# Minibinder variants against a Mycobacteroides PE domain-containing protein

The target was a PE domain-containing protein from Mycobacteroides.

Target sequence: MSWRNTASAEAQEALDTLLSTSIDLAVQNLQKSDSFIPFAVTVNAGQEHSLLSGAGEDAKQTIATLERELASQKDDLAAYALAYDTYVAALGSDAIEVRLQHREGAAMTVHAPYSKRGSIVEVGDLIAQSTTRTIW

Starting minibinder sequence: SEKKRRDLRAAVQHRFPNVSDRVVEKMVDKLLDKVPVDVEYLEEGGILKITMYDVDLLVEAYREVEEEEQ

Folding the sequences together gives this model.
Amino acid sequence: MSWRNTASAEAQEALDTLLSTSIDLAVQNLQKSDSFIPFAVTVNAGQEHSLLSGAGEDAKQTIATLERELASQKDDLAAYALAYDTYVAALGSDAIEVRLQHREGAAMTVHAPYSKRGSIVEVGDLIAQSTTRTIW
Amino acid sequence: SEKKRRDLRAAVQHRFPNVSDRVVEKMVDKLLDKVPVDVEYLEEGGILKITMYDVDLLVEAYREVEEEEQ
Repeated sequence: MSWRNTASAEAQEALDTLLSTSIDLAVQNLQKSDSFIPFAVTVNAGQEHSLLSGAGEDAKQTIATLERELASQKDDLAAYALAYDTYVAALGSDAIEVRLQHREGAAMTVHAPYSKRGSIVEVGDLIAQSTTRTIW
Repeated sequence: SEKKRRDLRAAVQHRFPNVSDRVVEKMVDKLLDKVPVDVEYLEEGGILKITMYDVDLLVEAYREVEEEEQ
């Protein structure tokens, strides 16, 4: 099923850009560390992209804090990506999980399986699933 | 200014939380002349908002410092 086919071209482009940016940032972090702190990338109505950088050592708390902040910005945002490290048992692999939502379009969760050997990070084929928007 | 240096330090520390204070200060020095970083503190300082343009400048500064330390 292609969940992308039900979204406008503008929404698809915005989500593709947020996804690419999120994976690039996560890979950069994974090249320097065994994990990365959860973060979000946003695009506002003016097409400005921003990083929401969390702090702290508790990933679940950081994700919750990011989710509250994203919800508080719902009137200003066109779309966002929320990215964090996870393990996908069905794939037997670590993965970058990216939750994507667009104000006027689809929502999806993407897994980018990866393997790391020292500073070398290799990302496998992306796996996407349609989801339901939460903040709009 | 002191505010500009403080904001740059916060941005660097949020993007690169595992680097030493020495590396942080070297990055801030490189950025002081280049970037009017507009940092927004959210969730009582638990989240920092930085434009992606500014993030790219932080990453470049890190690579420059990393090369100098090699």

All structures and effects on binding described here were computational predictions rather than measurements.

## 1. Binder position 53

The first candidate changed Y to S at position 53 and was a better predicted binder than the starting design. Neither residue made a lasting contact with the target from this loop, so the contacts did not explain the gain. The change was kept, and this candidate became the baseline.

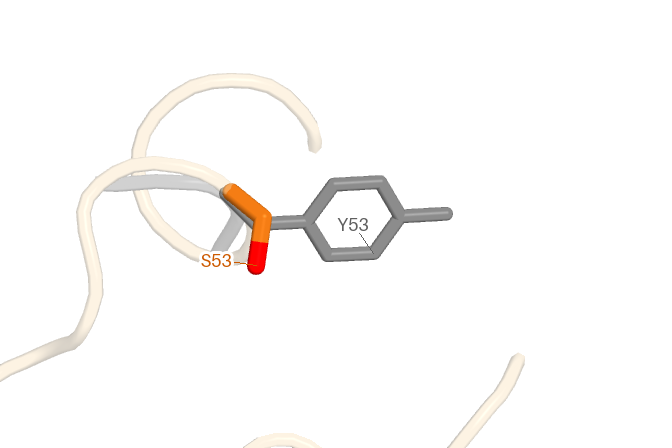
Y to S at position 53, with the old side chain gray and the new one orange; target residues, otherwise blue, are too distant to appear. Only one of the repeated predictions is pictured each time, with dashes for its possible hydrogen bonds; the discussion ignores those that don't recur across predictions.

## 2. Binder position 48

Changing L to W at position 48, in the second strand, was predicted to impair binding severely. The backbone hydrogen bond to target S53 survived, but binder H14 lost hydrogen bonds to S53, and binder R15 lost its bond to target N29. The bulky indole may have displaced the first helix, which carried both residues. Leucine was retained.

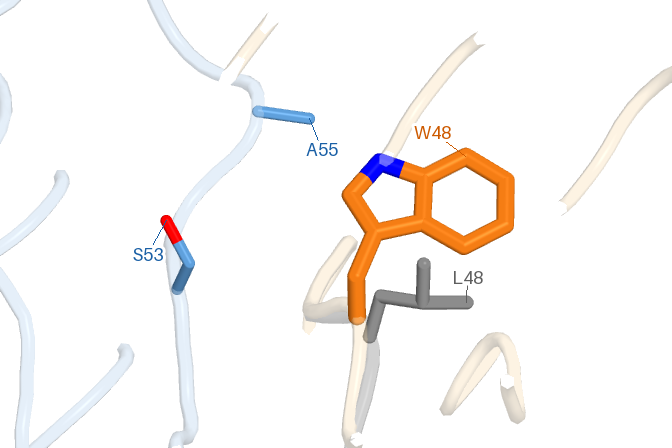
L to W at position 48, beside target S53 and A55.

## 3. Binder positions 14 and 54

This candidate combined H to L at position 14 with D to N at position 54, and predicted binding was much stronger. In the first helix, L14 gave up the histidine's hydrogen bonds to target S53 but still rested against S53 and A55. In the loop after the second strand, N54 lay against target H49, whereas the aspartate had no regular partner.

Binder R15 also rearranged, losing its hydrogen bond to target Q28 while gaining a backbone hydrogen bond to N29, a bond to the I37 backbone and packing against F39. A nonpolar residue may have seated the helix better, and a neutral amide may have approached the target more easily than a carboxylate, but neither change was tested alone. Both entered the baseline.

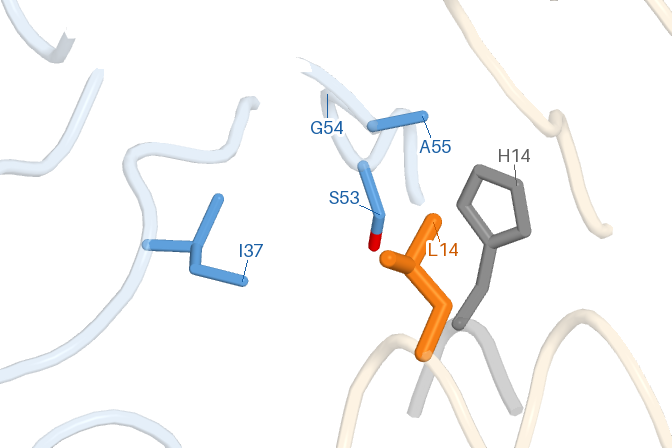
H to L at position 14, with target I37, S53, G54 and A55.

## 4. Binder position 50

Changing I to L at position 50 gave a much poorer predicted binder. This second-strand residue still paired with the backbone of target L51, but the binder shifted, and its R15 lost contacts with target N29, I37 and F39. Isoleucine's beta-branched shape, which suits strands, may have helped maintain the original arrangement.

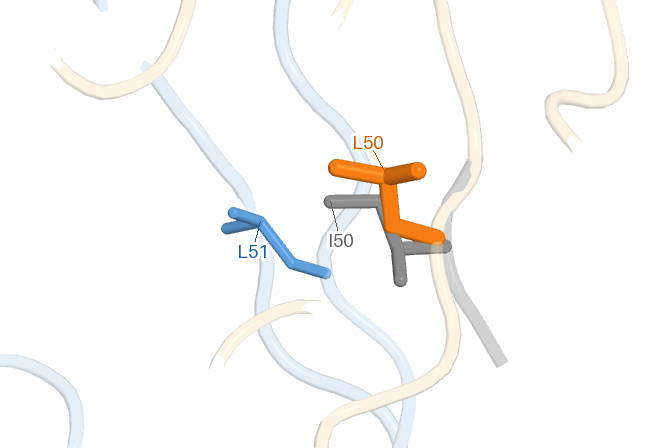
I to L at position 50, next to target L51.

## 5. Binder position 52

The change of M to V at position 52 was predicted to be harmful. Both residues joined the second strand to target H49 through a backbone hydrogen bond, so the contacts offered no explanation. Methionine stayed in the baseline.

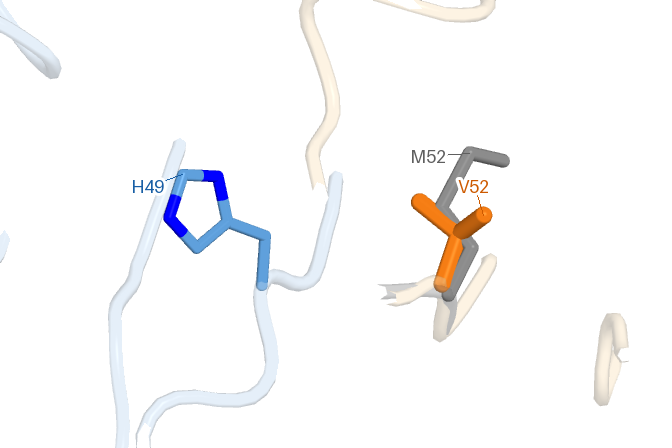
M to V at position 52, alongside target H49.

## 6. Binder position 42

With L to K at position 42, in the first strand, predicted binding was far weaker. Leucine had leaned against target E69, whereas lysine found no stable partner despite its complementary charge. The binder moved, and its R15 exchanged hydrogen bonds to target N29 for a salt bridge with D24. Leucine's packing seemed more useful here than a positive charge.

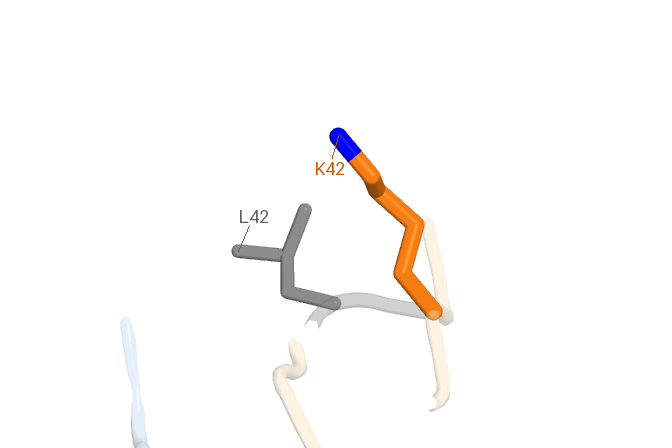
L to K at position 42, with the old binder overlaid on the new pose and no target residue near enough to draw.

## 7. Binder position 15

Changing R to V at position 15 was predicted to impair binding. From the first helix, arginine had touched target L25, F39 and L51 and hydrogen-bonded to N29, S53 and the I37 backbone. Valine kept only the backbone hydrogen bond to N29 and the contact with L51, presumably because it lacked the reach and the polar tip needed for the rest.

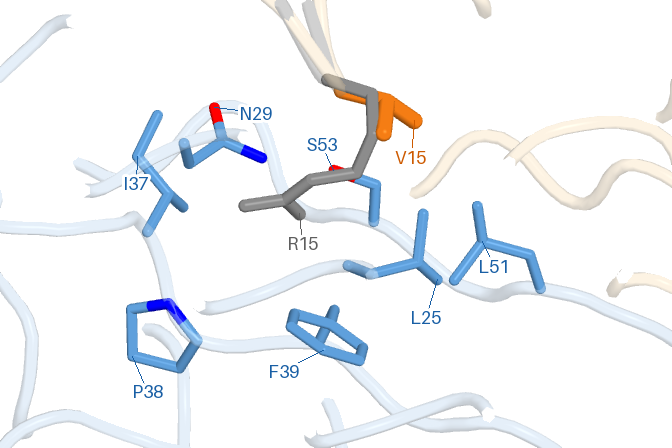
R to V at position 15, among target L25, N29, I37, P38, F39, L51 and S53.

## 8. Binder position 16

The candidate with F to V at position 16 was a far poorer predicted binder. In the loop after the first helix, phenylalanine had met the hydrophobic target L25, while valine met Q28 instead. Binder P17 gained contacts with target N29 and K32, but binder R15 lost its hydrogen bonds to N29. Removing the ring probably allowed the loop to settle differently.

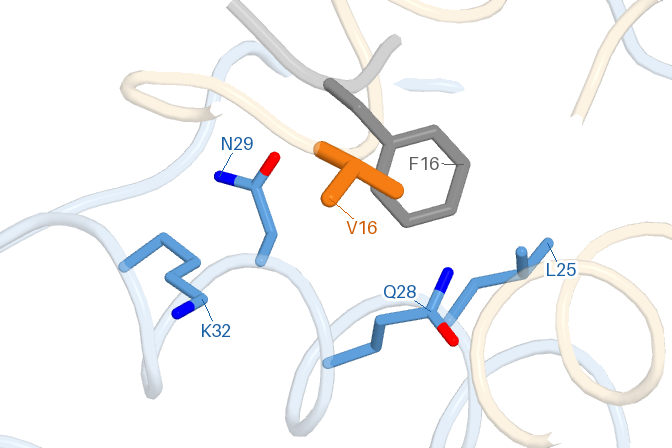
F to V at position 16, with target L25, Q28, N29 and K32.

## 9. Binder positions 45 and 63

Together, G to L at position 45 and R to M at position 63 were predicted to be very harmful. The original residues had only grazed target A55 and Q28, respectively, yet the candidate could not be placed reliably on the target. The turn before the second strand may have needed glycine's flexibility, although the third-helix change at 63 could also have contributed.

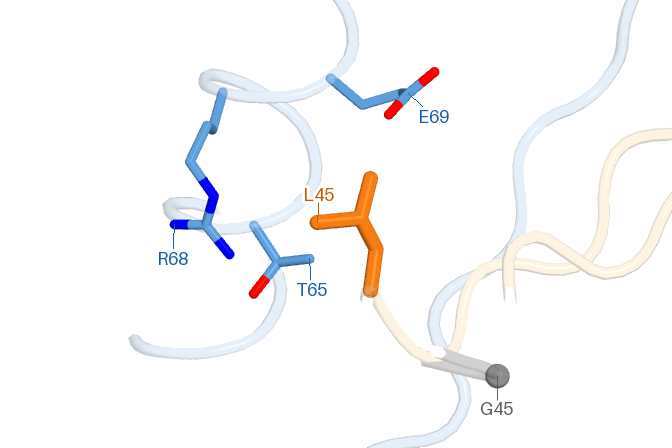
G to L at position 45, with the candidate overlaid on the earlier pose near target T65, R68 and E69.

## 10. Binder position 54

Changing N to M at position 54 made predicted binding much weaker. This loop residue no longer reached target H49, and the binder shifted, losing the hydrogen bond from its R15 to the target I37 backbone. New contacts, including binder M52 against H49, apparently did not compensate. The compact polar amide may have fitted the loop better than a long hydrophobic chain.

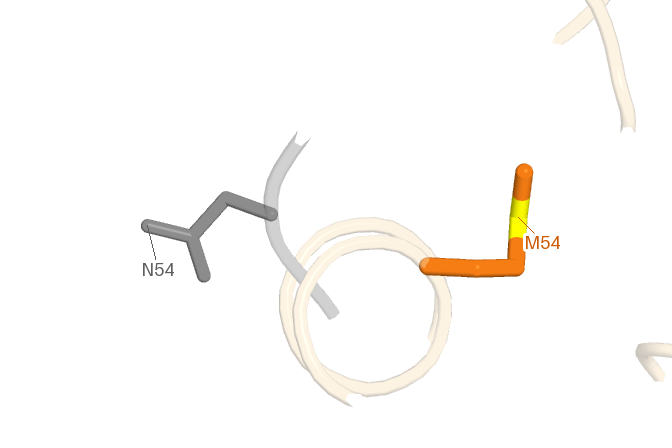
N to M at position 54, with the old binder superposed on the new pose and no target residue within drawing range.

## 11. Binder positions 42 and 48

Pairing L to K at position 42 with L to A at position 48 produced a much poorer predicted binder. This time K42 lay against target E69 and formed a salt bridge with it. A48 preserved the backbone bond to target S53, but binder N54 lost target H49. Since the lysine alone had already been predicted to be very harmful, the alanine's share remained unclear.

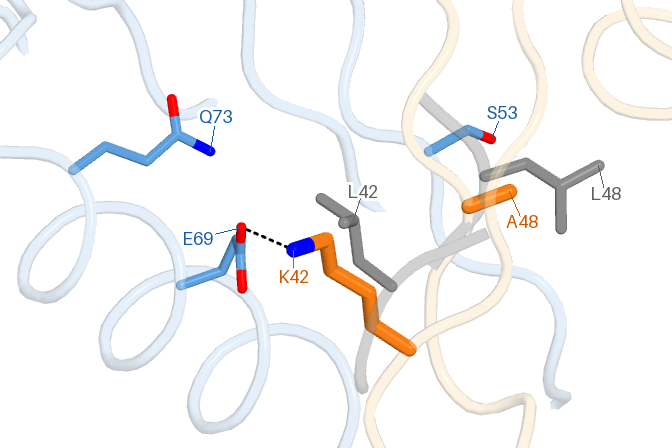
L to K at position 42 and L to A at position 48, with target S53, E69 and Q73.

## 12. Binder position 59

After a change of V to I at position 59, in the third helix, predicted binding was weaker. Valine had nestled among target D24, L25 and Q28, with a backbone hydrogen bond to Q28. Isoleucine retained only D24 and L25, and binder N54 parted from target H49. The site seemed to leave little room for an extra carbon.

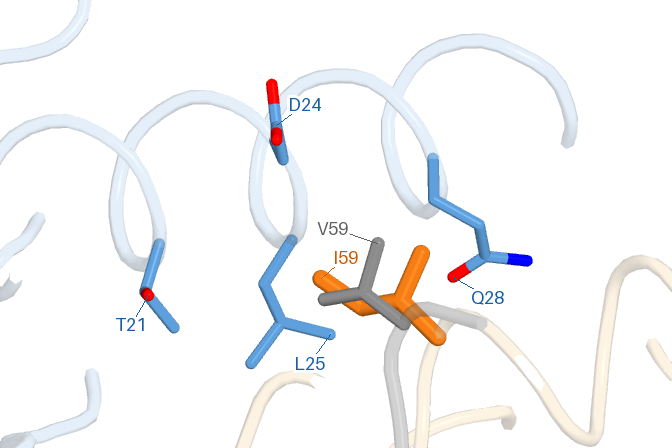
V to I at position 59, facing target T21, D24, L25 and Q28.

## 13. Binder positions 16 and 18

The loop changes F to T at position 16 and N to A at position 18 were predicted to impair binding greatly. Threonine lost the packing against target L25. Alanine still touched target K32 but no longer hydrogen-bonded to its backbone. Either loss could have mattered, though the earlier valine result also suggested a need for the ring at 16.

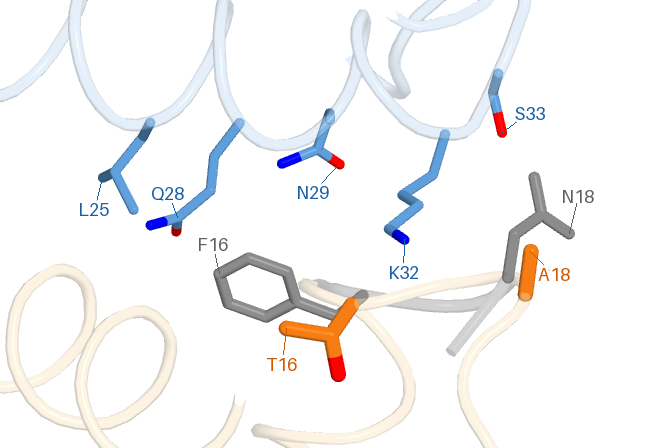
F to T at position 16 and N to A at position 18, near target L25, Q28, N29, K32 and S33.

## 14. Binder positions 50 and 56

A candidate carrying I to F at position 50 and D to N at position 56 was a far poorer predicted binder. F50 kept the backbone bond to target L51 and added packing against it. In the third helix, N56 removed a negative charge near target D24 but lost the hydrogen bond to T21. That loss, or crowding by the ring, may have outweighed the apparent benefits.

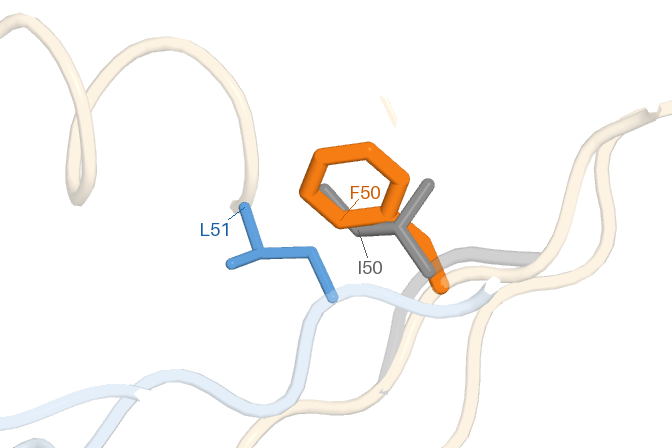
I to F at position 50, beside target L51.

## 15. Binder positions 42 and 66

Combining L to D at position 42 with E to M at position 66 was predicted to be severely harmful. No dependable bound arrangement emerged. Aspartate would have put a negative charge where leucine had met the acidic target E69, a plausible source of repulsion. Binder E66, in the third helix, had only brushed target K32, but its role was not isolated.

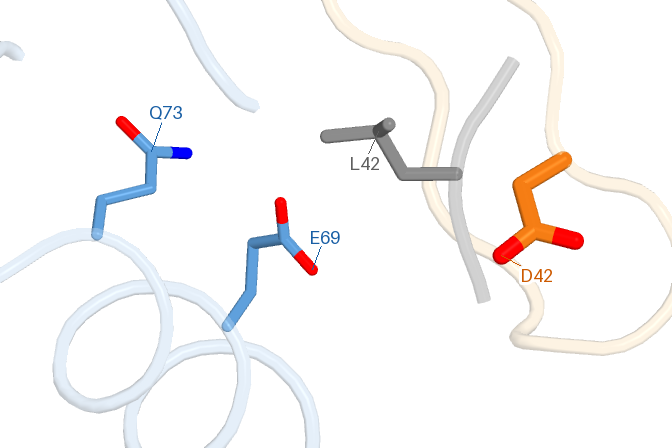
L to D at position 42, with target E69 and Q73.

## 16. Binder position 58

Changing L to M at position 58 left predicted binding far weaker. This third-helix leucine had made only marginal contact with target L25 and L51, and methionine made none consistently. Binder R15 nevertheless lost target I37 and F39 and bonded to Q28. The effect was probably indirect, perhaps passing through the binder's own core.

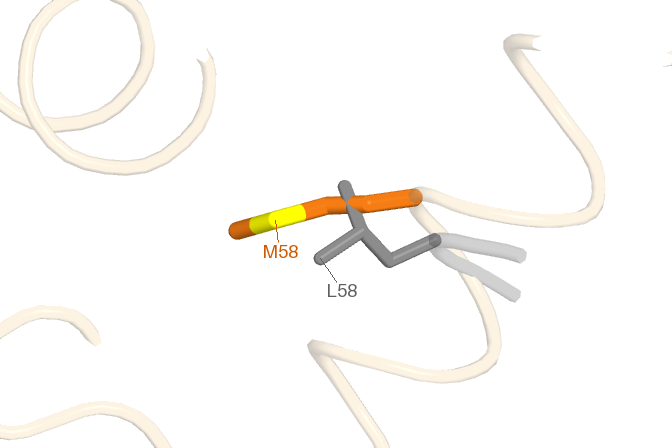
L to M at position 58, with the old binder placed on the new pose and no target residue close enough to show.

## 17. Binder positions 15 and 63

With R to L at position 15 and R to E at position 63, the candidate was a much poorer predicted binder. L15 kept its backbone bond to target N29 and touched F39 and L51, but lost L25 and arginine's other hydrogen bonds. Position 63 skimmed target Q28 before and after. The missing polar network offered a likely explanation, as with valine, though the charge reversal may have added to the cost.

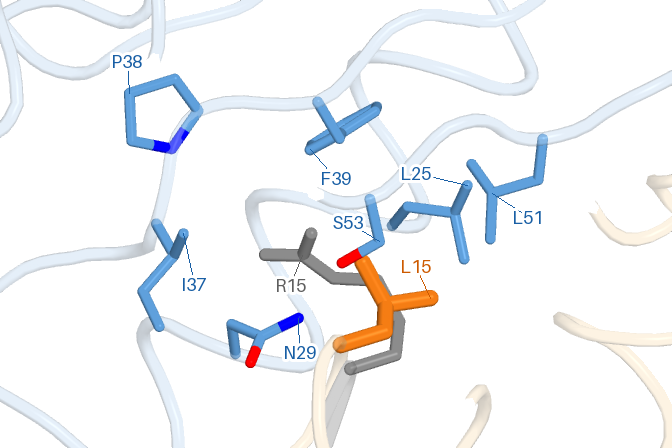
R to L at position 15, among target L25, N29, I37, P38, F39, L51 and S53.

## 18. Binder positions 51 and 52

The adjacent changes T to I at position 51 and M to L at position 52 were predicted to impair binding sharply. In the baseline's second strand, T51 had touched target E48 and hydrogen-bonded to S50, while M52 had paired with the target H49 backbone. The candidate's placement was too uncertain to assign contacts. Losing the threonine hydroxyl may have contributed, but the two changes could not be separated.

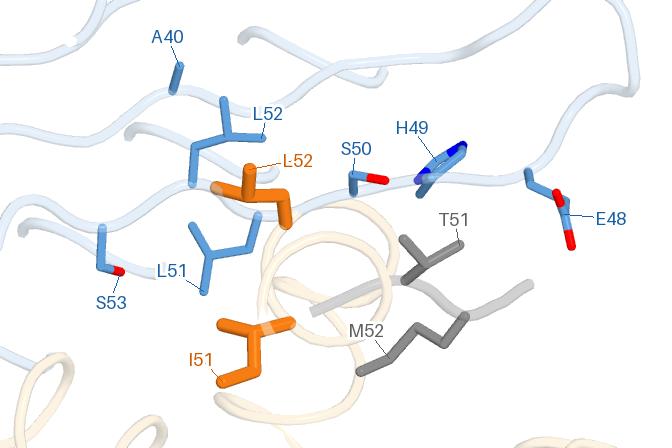
T to I at position 51 and M to L at position 52, overlaid on the earlier pose beside target A40 and E48 through S53.

## 19. Binder positions 42 and 62

Changing L to V at position 42 and Y to D at position 62 made predicted binding much weaker. L42 had rested on target E69, and Y62, in the third helix, on target Q28. The candidate had no trustworthy pose. Both replacements were shorter and may have removed useful packing, with aspartate also introducing a charge.

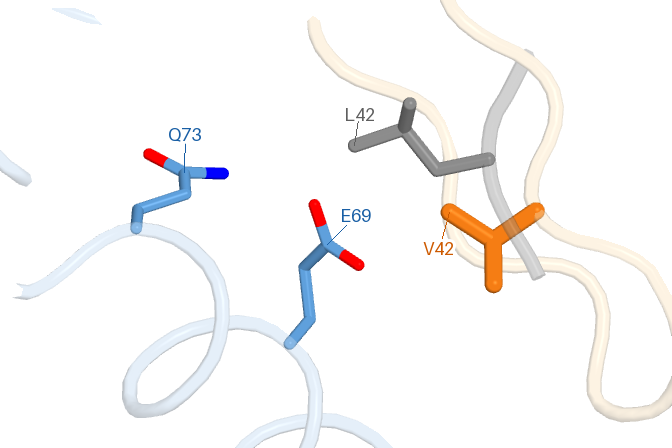
L to V at position 42, near target E69 and Q73.

## The best design and what the predictions favored

The best design was candidate 3, a far better predicted binder than the start. It carried H to L at position 14, Y to S at position 53 and D to N at position 54, and its interface was modelled with confidence.

Final sequence: SEKKRRDLRAAVQLRFPNVSDRVVEKMVDKLLDKVPVDVEYLEEGGILKITMSNVDLLVEAYREVEEEEQ

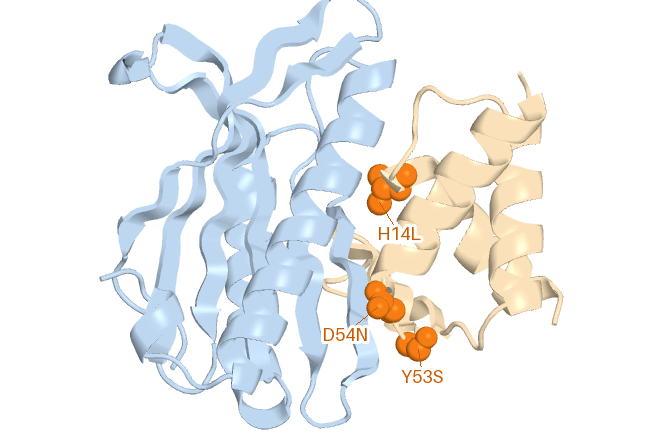
The final complex, with the target pale blue, the binder pale orange and side chains that differ from the start as orange spheres.

The predictions favored a binder whose second strand ran along the target's strand, with binder G46, L48, I50 and M52 paired to the backbones of target A55, S53, L51 and H49. Backbone pairing alone was insufficient, since it persisted in several poorer predicted binders. The preferred side chains were leucine at 48, beta-branched isoleucine at 50 and methionine at 52. In the following loop, small polar S53 and N54 were favored.

Around this strand, the predictions favored a long, hydrogen-bond-donating arginine at binder position 15, reaching target N29, I37 and S53, and an aromatic ring at 16 against target L25. They also favored leucine at 42 against target E69, compact valine at 59 against the target helix, and leucine at 58. Support for binder L14, N18, G45, T51, D56 and Y62 came only from paired changes.

The predictions argued against aromatic bulk at binder position 48 and possibly 50, shorter side chains at 15 and 16, and charge at 42, even where a salt bridge formed. Conservative hydrophobic exchanges at 50, 52, 58 and 59 were also predicted to be harmful, suggesting that these positions needed a particular shape as well as nonpolar character.